# An antibody Fv against molybdopterin-guanine dinucleotide biosynthesis protein B

The target was molybdopterin-guanine dinucleotide biosynthesis protein B from Alphaproteobacteria, possibly a single domain of it. Its site consisted largely of two loops, one mixing basic and hydrophobic residues and the other rich in polar ones, bordered by helices and strands. All structures and outcomes described here were computed, and none came from an assay.

Target sequence: MKIFGITGWSGSGKTTLMVKLLEDLIKRGFKVSTIKHTHHSVDVDRPGKDSFEHRHAGAHEVMLTGAKRWALMRELRGSQEPDMQTLLDRMEFVDIVLVEGFKRYLHPKLEIFRPKIGKPMIAAKDKTIVAIATDEQALPQINLPVLDIDNVPMITEFVISHLGFNKRGSSDTT

Starting Fv: VH: QVQLQQSGAELMKPGASVKISCKATGYSYIYYLIEWVKQRPGHGLEWIGEIIFGFGRTHYNEKFKGKATFTADKSSNTAYMQLSSLTSEDSAVYYCARTDSTPDSGMKYWGQGTSVTVSS VL: DIKMTQSPSSMYASLGERVTITCKASQDIDDYLNWFQQKPGKSPKTLIYRASNLADGVPSRFSGSGSGQDYSLTISSLEYEDMGIYYCLQYDAYTYTFGSGTKLEIK

Predicted structure:
Amino acid sequence: MKIFGITGWSGSGKTTLMVKLLEDLIKRGFKVSTIKHTHHSVDVDRPGKDSFEHRHAGAHEVMLTGAKRWALMRELRGSQEPDMQTLLDRMEFVDIVLVEGFKRYLHPKLEIFRPKIGKPMIAAKDKTIVAIATDEQALPQINLPVLDIDNVPMITEFVISHLGFNKRGSSDTT
Amino acid sequence: QVQLQQSGAELMKPGASVKISCKATGYSYIYYLIEWVKQRPGHGLEWIGEIIFGFGRTHYNEKFKGKATFTADKSSNTAYMQLSSLTSEDSAVYYCARTDSTPDSGMKYWGQGTSVTVSS
Amino acid sequence: DIKMTQSPSSMYASLGERVTITCKASQDIDDYLNWFQQKPGKSPKTLIYRASNLADGVPSRFSGSGSGQDYSLTISSLEYEDMGIYYCLQYDAYTYTFGSGTKLEIK
């Protein structure tokens, strides 16, 4: 199981690229799961739903299951947030887990950089950024691979190669 | 628990190269940092640089670029530092230290040190 | 590079005394500061991580405080086993930097 992150400032298009990358990886035959970490309060159900009522009555976990899918919700109630490894250990084995968030963790990440947003490049301070996806033609002072944000197949090939899924040779390098 | 075992002491001649190993045991994470630190006799600690174990990304203190080279062998859980063109100023104890997957824990575990002596 | 100014460079203190060692960074390091103890002939040992968090197995007489550019390590009641050299480390910037060290000796 390999882990790869998408990062960038708000409005950079993280979710859009995540979805396109996920679709292209699946088309190429990879089994892919995702993790999204957020600092916001997260409600995955609404008032009036049975799962919401069970949660608010004090349930530690609520398992909602049906014919097509299931979900497990755990209320932390002030306990420590699980780290990324704890969450990965609860997930079924897949080829690739794409991560949005967990920016302080050491997994390799692609930064989406759009100069029009007016924010500094995250790679200037985050050593785990391995490539930049941008809408600029060139970024001359960057010692990282620079990819066209609109060329999703090329981004997908970069990710596959970086993670060591080289179809020829089958070696896990870098 | 995580343990870091370094290779033994080295006696070297000026101009030679030496390769120091740092083997990690007690694994639990896919990615972690191996930091390299220099301590000359009577001097403090000096950061040489790091390698992200798992995908091999390296960062060097500018002072040590061209002097130190980091590599890693995933199959043996071993990181290496090669020091080239040795001089008497390279005589020191060299430590490896490990930062786990969250950088908040910086240099949480330390190896026992490897003494390198360069004859004058 | 971020310069770390550690004070004092050496000190003598009596058993049971409260001891404070300081580090000042040349810029805000957002609590990315660790404290280490090194005894003669031994590798460094982590005492405090992220400015104020006590590492596992470290006696509660050790504490870390501060923020921004100014950080302190405190030993509330000095014991004989606390003799050694103490270092701070900033790890906010790309290049990590240690303080110059504080040698602590018992009178």
């Amino acid at each position: 199981m390999k882990i790869f992150g998408i990062t960038g400032w708000s409005g950079s298009g993280k979710t859009t690229l995540m979805v396109k990358l996920l679709e292209d990886l699946i088309k190429r035959g990879f089994k892919v799961s995702t993790i999204k970490h957020t600092h916001h309060s997260v409600d995955v159900d609404r008032p009036g739903k049975d799962s919401f009522e069970h949660r608010h009555a004090g349930a530690h976990e609520v398992m909602l299951t049906g014919a097509k899918r299931w979900a497990l919700m755990r209320e932390l109630r002030g306990s420590q947030e699980p780290d990324m490894q704890t969450l990965l250990d609860r997930m079924e084995f897949v080829d690739i887990v794409l991560v949005e968030g967990f920016k302080r963790y050491l997994h390799p990440k692609l930064e989406i950089f759009r100069p029009k947003i007016g924010k500094p490049m995250i790679a200037a301070k985050d050593k785990t950024i391995v490539a930049i996806a941008t809408d600029e033609q060139a970024l001359p002072q960057i010692n990282l691979p620079v990819l066209d944000i609109d060329n999703v197949p090329m981004i997908t090939e970069f990710v596959i190669s970086h993670l060591g899924f080289n179809k020829r040779g089958s070696s896990d390098t870098t | 628990q995580v343990q870091l075992q370094q290779s033994g002491a080295e006696l070297m001649k000026p101009g030679a190269s030496v390769k120091i190993s740092c083997k990690a045991t007690g694994y639990s994470y896919i990615y972690y940092l191996i930091e390299w630190v220099k301590q000359r006799p009577g001097h403090g600690l000096e950061w040489i640089g790091e390698i992200i174990f798992g995908f091999g990304r390296t960062h060097y203190n500018e002072k040590f670029k061209g002097k130190a080279t980091f590599t890693a062998d995933k199959s043996s859980n071993t990181a290496y530092m090669q020091l080239s063109s040795l001089t008497s100023e390279d005589s020191a104890v060299y430590y490896c230290a490990r930062t786990d997957s969250t950088p908040d824990s910086g240099m949480k575990y330390w190896g026992q040190g490897t003494s390198v002596t360069v004859s004058s | 590079d971020i310069k770390m100014t550690q004070s004092p460079s050496s000190m003598y203190a009596s058993l049971g005394e409260r001891v404070t060692i300081t580090c000042k960074a040349s810029q805000d390091i957002d609590d990315y500061l660790n404290w280490f103890q090194q005894k003669p002939g031994k590798s460094p040992k982590t005492l405090i991580y992220r400015a104020s968090n006590l590492a596992d197995g470290v006696p509660s007489r050790f504490s870390g405080s501060g923020s921004g550019q100014d950080y302190s390590l405190t030993i509330s009641s000095l014991e004989y086993e606390d003799m050694g050299i103490y270092y701070c480390l900033q790890y906010d910037a790309y290049t990590y930097t240690f303080g110059s060290g504080t040698k602590l000796e018992i009178k």

Residues are numbered sequentially along each chain, not by an antibody convention. In the starting model, heavy CDR-H1 and CDR-H3 met the target loop spanning R104 to P108, while heavy CDR-H2 and light CDR-L3 lay around target K127 and its neighbours. Each design was made from, and compared with, the best sequence so far, called the parent sequence.

## Around target L106, K127 and T128

The design carrying heavy Y32->D/I52->V scored far below the parent sequence. Heavy Y32 had only grazed target L106, and heavy I52 had rested against target T128; the variant could not be placed reliably on the target. A charge near a leucine or a shortened hydrophobic side chain could each have been costly, but the pairing left the cause open.

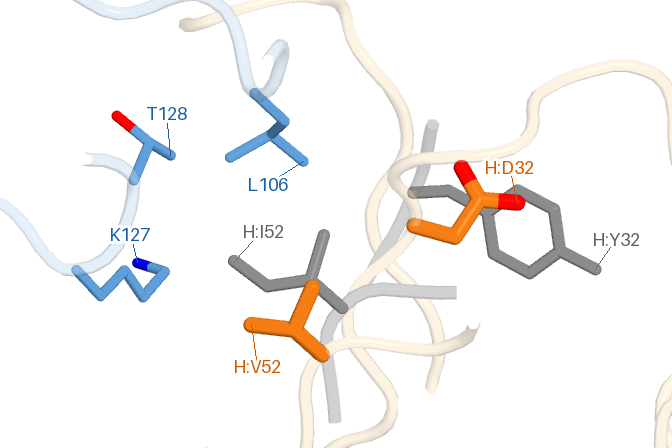
Heavy Y32->D/I52->V with target L106, K127 and T128, showing old side chains in gray, new ones in orange and target residues in blue. Dashes in these pictures mark polar contacts in a single prediction; a bond that most other predictions lack is treated as absent in the text.

Light Y96->V, in CDR-L3, scored about level with the parent sequence and was not kept. The tyrosine had brushed target K127, and the valine made no lasting contact. The ring apparently contributed little in this background.

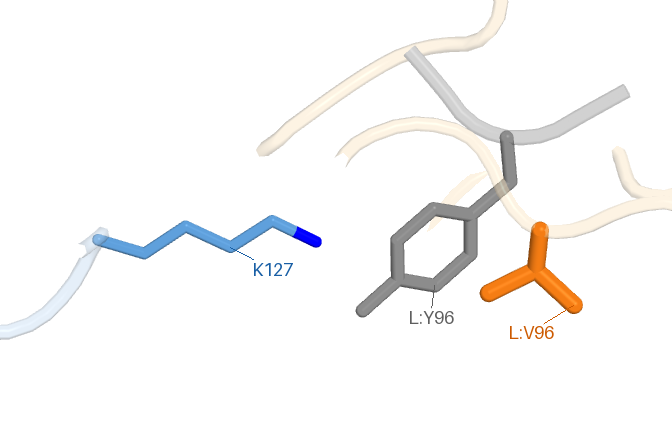
Light Y96->V beside target K127.

## CDR-H3 and CDR-H2 against the target loops

Heavy S101->I/P103->D was predicted to weaken binding greatly. Heavy S101 had lain at the fringe of target Y105 and L106, and heavy P103 had leaned on target R104. Although aspartate might seem a natural partner for that arginine, no dependable binding mode emerged. Crowding by isoleucine or a poorly placed charge may have been responsible.

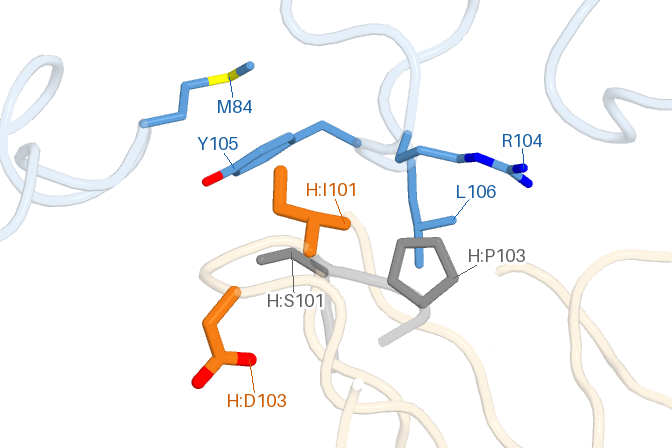
Heavy S101->I/P103->D with target M84, R104, Y105 and L106.

With heavy R57->Q, the design scored below the parent sequence. This CDR-H2 arginine had hydrogen-bonded to the backbone of target I129, and the mutant's placement was uncertain. Glutamine can also donate hydrogen bonds, but it is shorter and neutral, so reach or charge probably mattered.

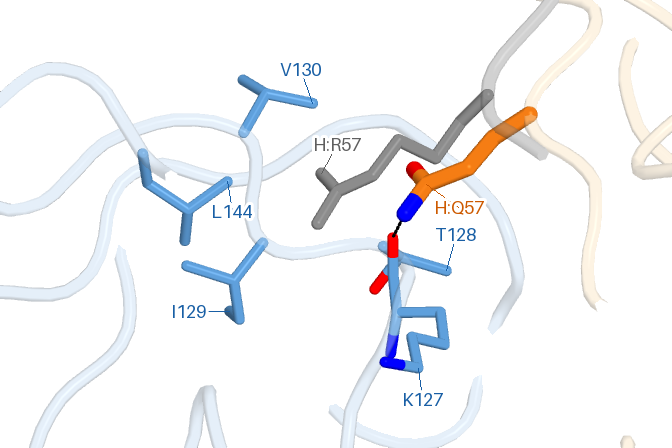
Heavy R57->Q near target K127, T128, I129, V130 and L144.

Combining heavy F55->R with light Y32->W was predicted to weaken binding sharply. Heavy F55, in CDR-H2, had covered target P108 and V130, while light Y32, in CDR-L1, had both packed against and hydrogen-bonded to target R104. No trustworthy complex was obtained. One mutation brought charge to a nonpolar patch and the other removed a bonding hydroxyl, and either could have done the damage.

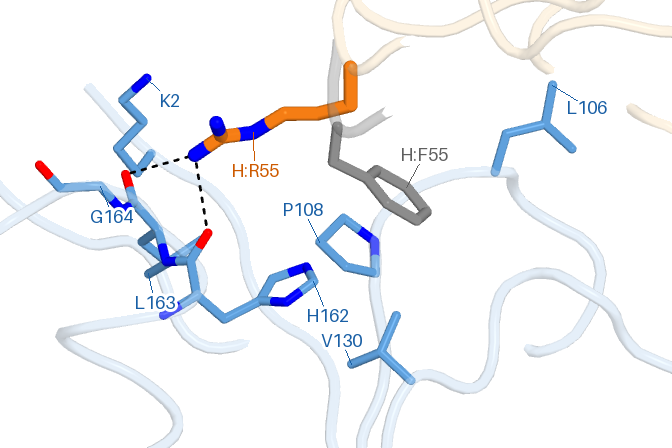
Heavy F55->R with nearby target residues, including L106, P108, V130 and H162.

## CDR-H1 beside target Q85

Heavy Y29->F left predicted binding essentially unchanged. Whereas the tyrosine had lain against target Q85, the phenylalanine also reached target I3, M84, L88 and Y105, and heavy S101 settled against Y105. The hydroxyl seemed dispensable, but the contacts did not explain why broader packing brought no gain. The parent sequence kept its tyrosine.

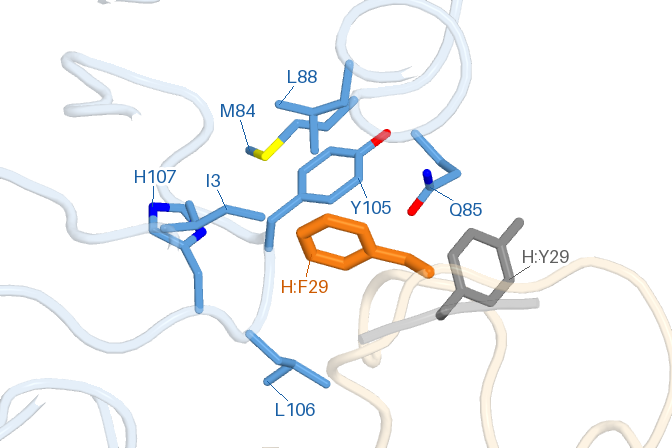
Heavy Y29->F among target residues including I3, M84, Q85, L88 and Y105.

Next door, heavy S28->N scored much like the parent sequence. Neither serine nor asparagine engaged the target consistently, as would suit a position outside the interface. Heavy I30 picked up target Q85 and heavy S101 picked up target Y105, to no evident benefit, and the mutation was dropped.

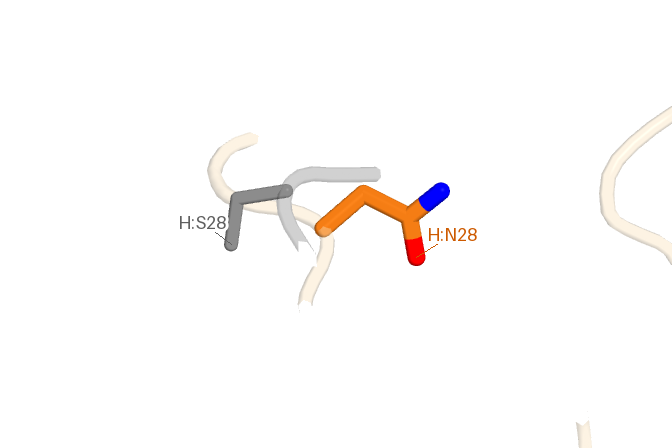
Heavy S28->N, with no target residue close enough to be drawn.

## The P108 patch and the charged loops

Heavy F55->S scored far below the parent sequence. The phenyl ring that had covered target P108 and V130 gave way to a small polar group, and the model no longer settled on a credible arrangement. Because this mutation stood alone, it pointed to the ring's packing as a major support of the interface.

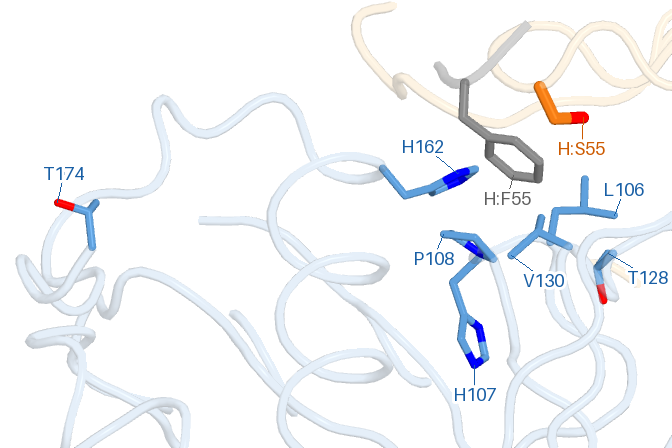
Heavy F55->S facing target residues including L106, P108, V130 and H162.

Heavy D104->K together with light Y94->W was predicted to weaken binding. Heavy D104 had formed a salt bridge with target R104. Light Y94, in CDR-L3, had packed along target A124, K125 and K127, with hydrogen bonds to the A123 backbone and, from its own backbone, to K127. The variant's position was unresolved. Turning a salt bridge into a repulsion was a plausible cause, though it was not tested alone.

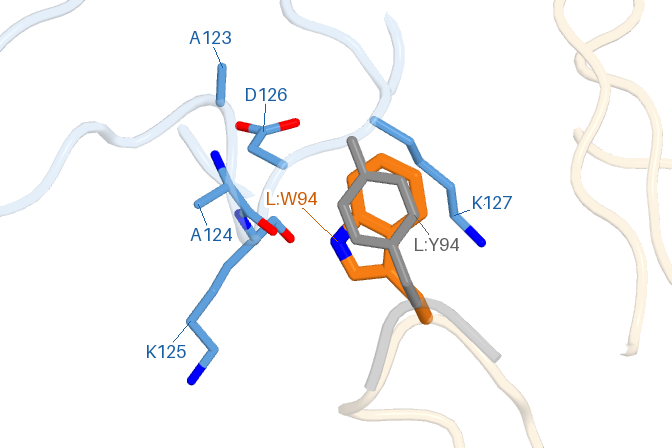
Light Y94->W beside the target stretch from A123 to K127.

Light Y94->D also scored below the parent sequence. The aspartate merely skimmed target K127, giving up the tyrosine's packing and hydrogen bonds, although heavy I52 gained contact with K127. Even between two target lysines, a short acid apparently could not replace a broad ring lying along the loop.

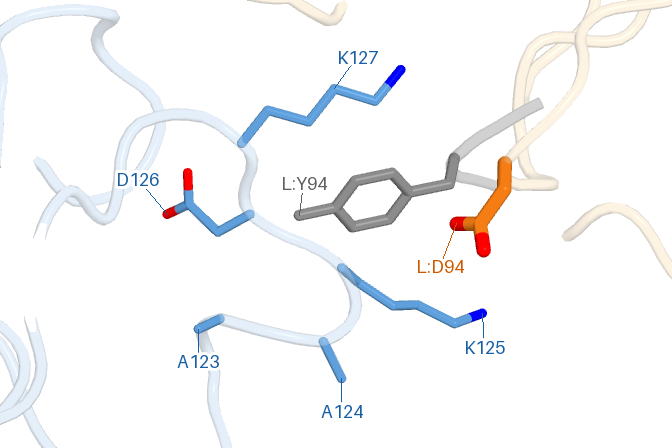
Light Y94->D with target A123, A124, K125, D126 and K127.

For heavy F55->G, the prediction was much weaker binding. Glycine left no side chain to cover target P108 and V130, and no reliable complex formed in the model. Added flexibility may have contributed, but the similar result with serine suggested that the missing ring was the main problem.

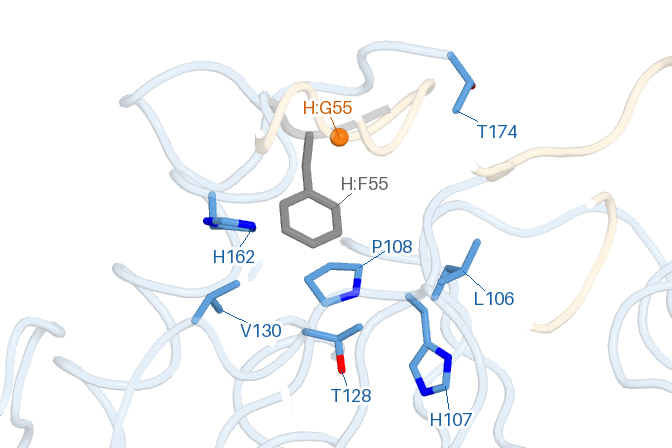
Heavy F55->G near target residues including L106, P108, V130 and H162.

The design with heavy T102->I and light R50->E scored below the parent sequence. Heavy T102 had rested on target Y105, and light R50, in CDR-L2, had sat close to the like charge of target R104. On paper the mutations added hydrophobic surface and relieved a repulsion, yet the variant could not be positioned with confidence. The contacts offered no explanation.

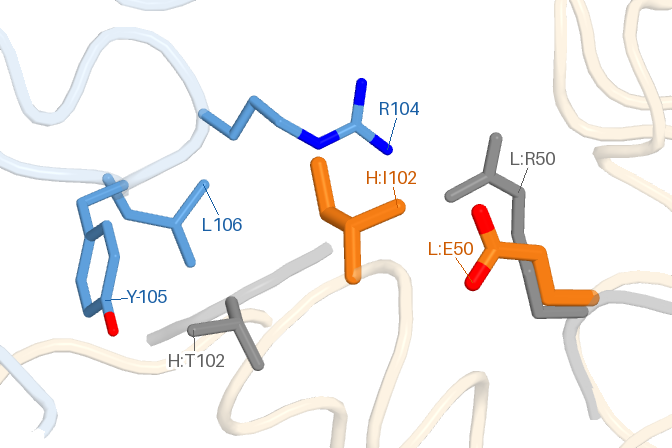
Heavy T102->I/light R50->E, laid onto the parent sequence's pose, with target R104, Y105 and L106.

## Along the target segments R104–P108 and A123–V130

Heavy F55->Y with light A93->G was predicted to strengthen binding, and this design became the parent sequence. The tyrosine preserved the packing on target P108 and V130 and added a hydrogen bond to the backbone of target L106. In CDR-L3, light A93 had grazed target K127, and the glycine lightly touched both K125 and K127. Light Y96 gained a hydrogen bond to K127, while light Y94 lost its backbone bond to that residue. The added hydroxyl or a subtle adjustment of CDR-L3 could have helped, so the credit belonged to the pair.

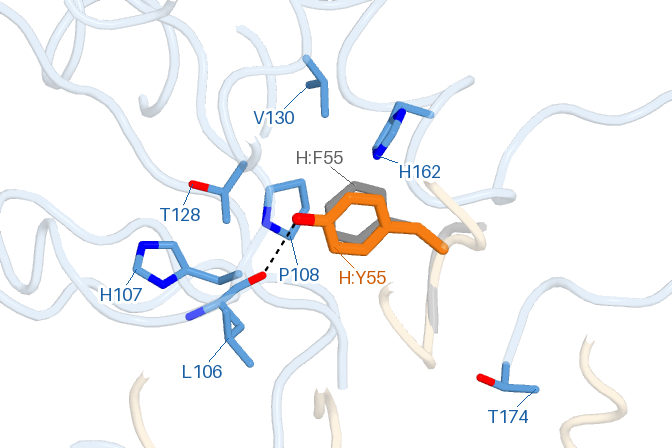
Heavy F55->Y with target residues including L106, H107, P108 and V130.

Heavy P103->Q scored above this new parent sequence and replaced it. The proline had packed against target R104 and Y105. The glutamine kept R104, extended to target L106 and T128, and hydrogen-bonded to target D126, while its backbone bonded to that of R104. Heavy Y29 and S101 also gained contact with target Y105, and heavy I52 with target K127.

Glutamine probably suited this spot because it was long enough to bridge both target loops and, unlike proline, had a backbone NH to offer. Aspartate had that NH too, but was shorter and might have been repelled by target D126, although its design had also carried heavy S101->I.

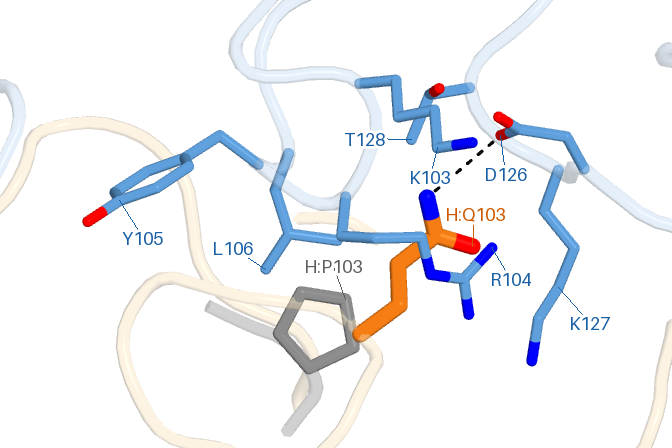
Heavy P103->Q with target residues including R104, L106, D126 and T128.

Heavy Y55->W with light Y94->W made no clear difference to predicted binding and was not adopted. Heavy W55 retained the tyrosine's bond to the target L106 backbone and its packing on H107, P108, V130 and H162, and added T128. Light W94 kept the target A123 backbone bond and K127 packing, exchanged a backbone bond at D126 for one at A124, and lost packing on A124 and K125. Heavy I30 gained contacts with target Q85, while heavy Y29 lost target Y105 and heavy I52 lost target K127. Gains and losses may have cancelled. The tolerance of light W94 here cast further suspicion on heavy D104->K in the earlier pair, although the backgrounds differed.

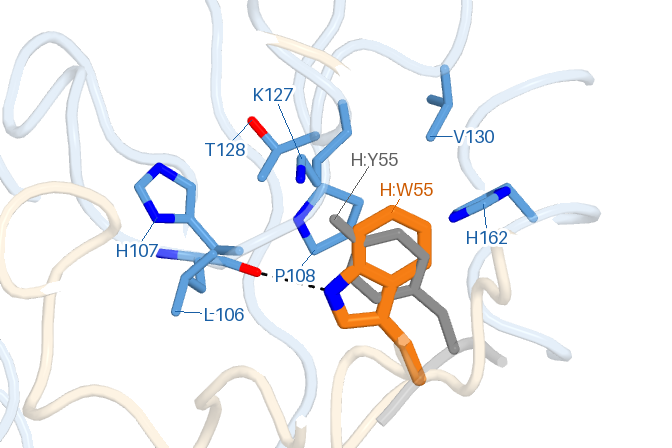
Heavy Y55->W with target residues including L106, H107, P108, T128, V130 and H162.

## The resulting interface

The best design carried heavy F55->Y/P103->Q and light A93->G. It scored far above the starting Fv, and its interface was predicted with confidence.

Final sequence: VH: QVQLQQSGAELMKPGASVKISCKATGYSYIYYLIEWVKQRPGHGLEWIGEIIFGYGRTHYNEKFKGKATFTADKSSNTAYMQLSSLTSEDSAVYYCARTDSTQDSGMKYWGQGTSVTVSS VL: DIKMTQSPSSMYASLGERVTITCKASQDIDDYLNWFQQKPGKSPKTLIYRASNLADGVPSRFSGSGSGQDYSLTISSLEYEDMGIYYCLQYDGYTYTFGSGTKLEIK

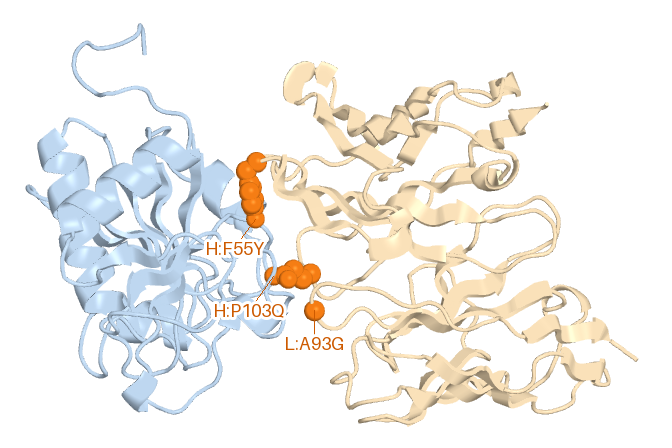
The whole final complex, with the target in pale blue, the binder in pale orange and side chains that differ from the start as orange spheres.

The predictions favored aromatic rings at heavy 55, over target P108 and V130, and at light 94, along target A123 to K127. Tyrosine served at both, with tryptophan tolerated as a joint substitution. They favored glutamine at heavy 103, bridging the two loops, arginine at heavy 57 for the target backbone, and glycine at light 93 in company with heavy Y55.

The best model also met the target's basic residues with acids: heavy D104 with R104, heavy E50 with K127 and light D92 with K125. Heavy Y31 and light Y32 supplied further aromatic packing, though none of these positions was tested singly. Heavy 28, heavy 29 and, in the starting background, light 96 tolerated the mutations tried.

The predictions argued against small residues at heavy 55, a short acid at light 94, glutamine at heavy 57 and, less certainly, a positive charge at heavy 104. Adding acids merely because the site was basic brought no predicted gain. What this target appeared to reward was preserved ring packing, combined with polar groups able to reach its loops and their exposed backbone.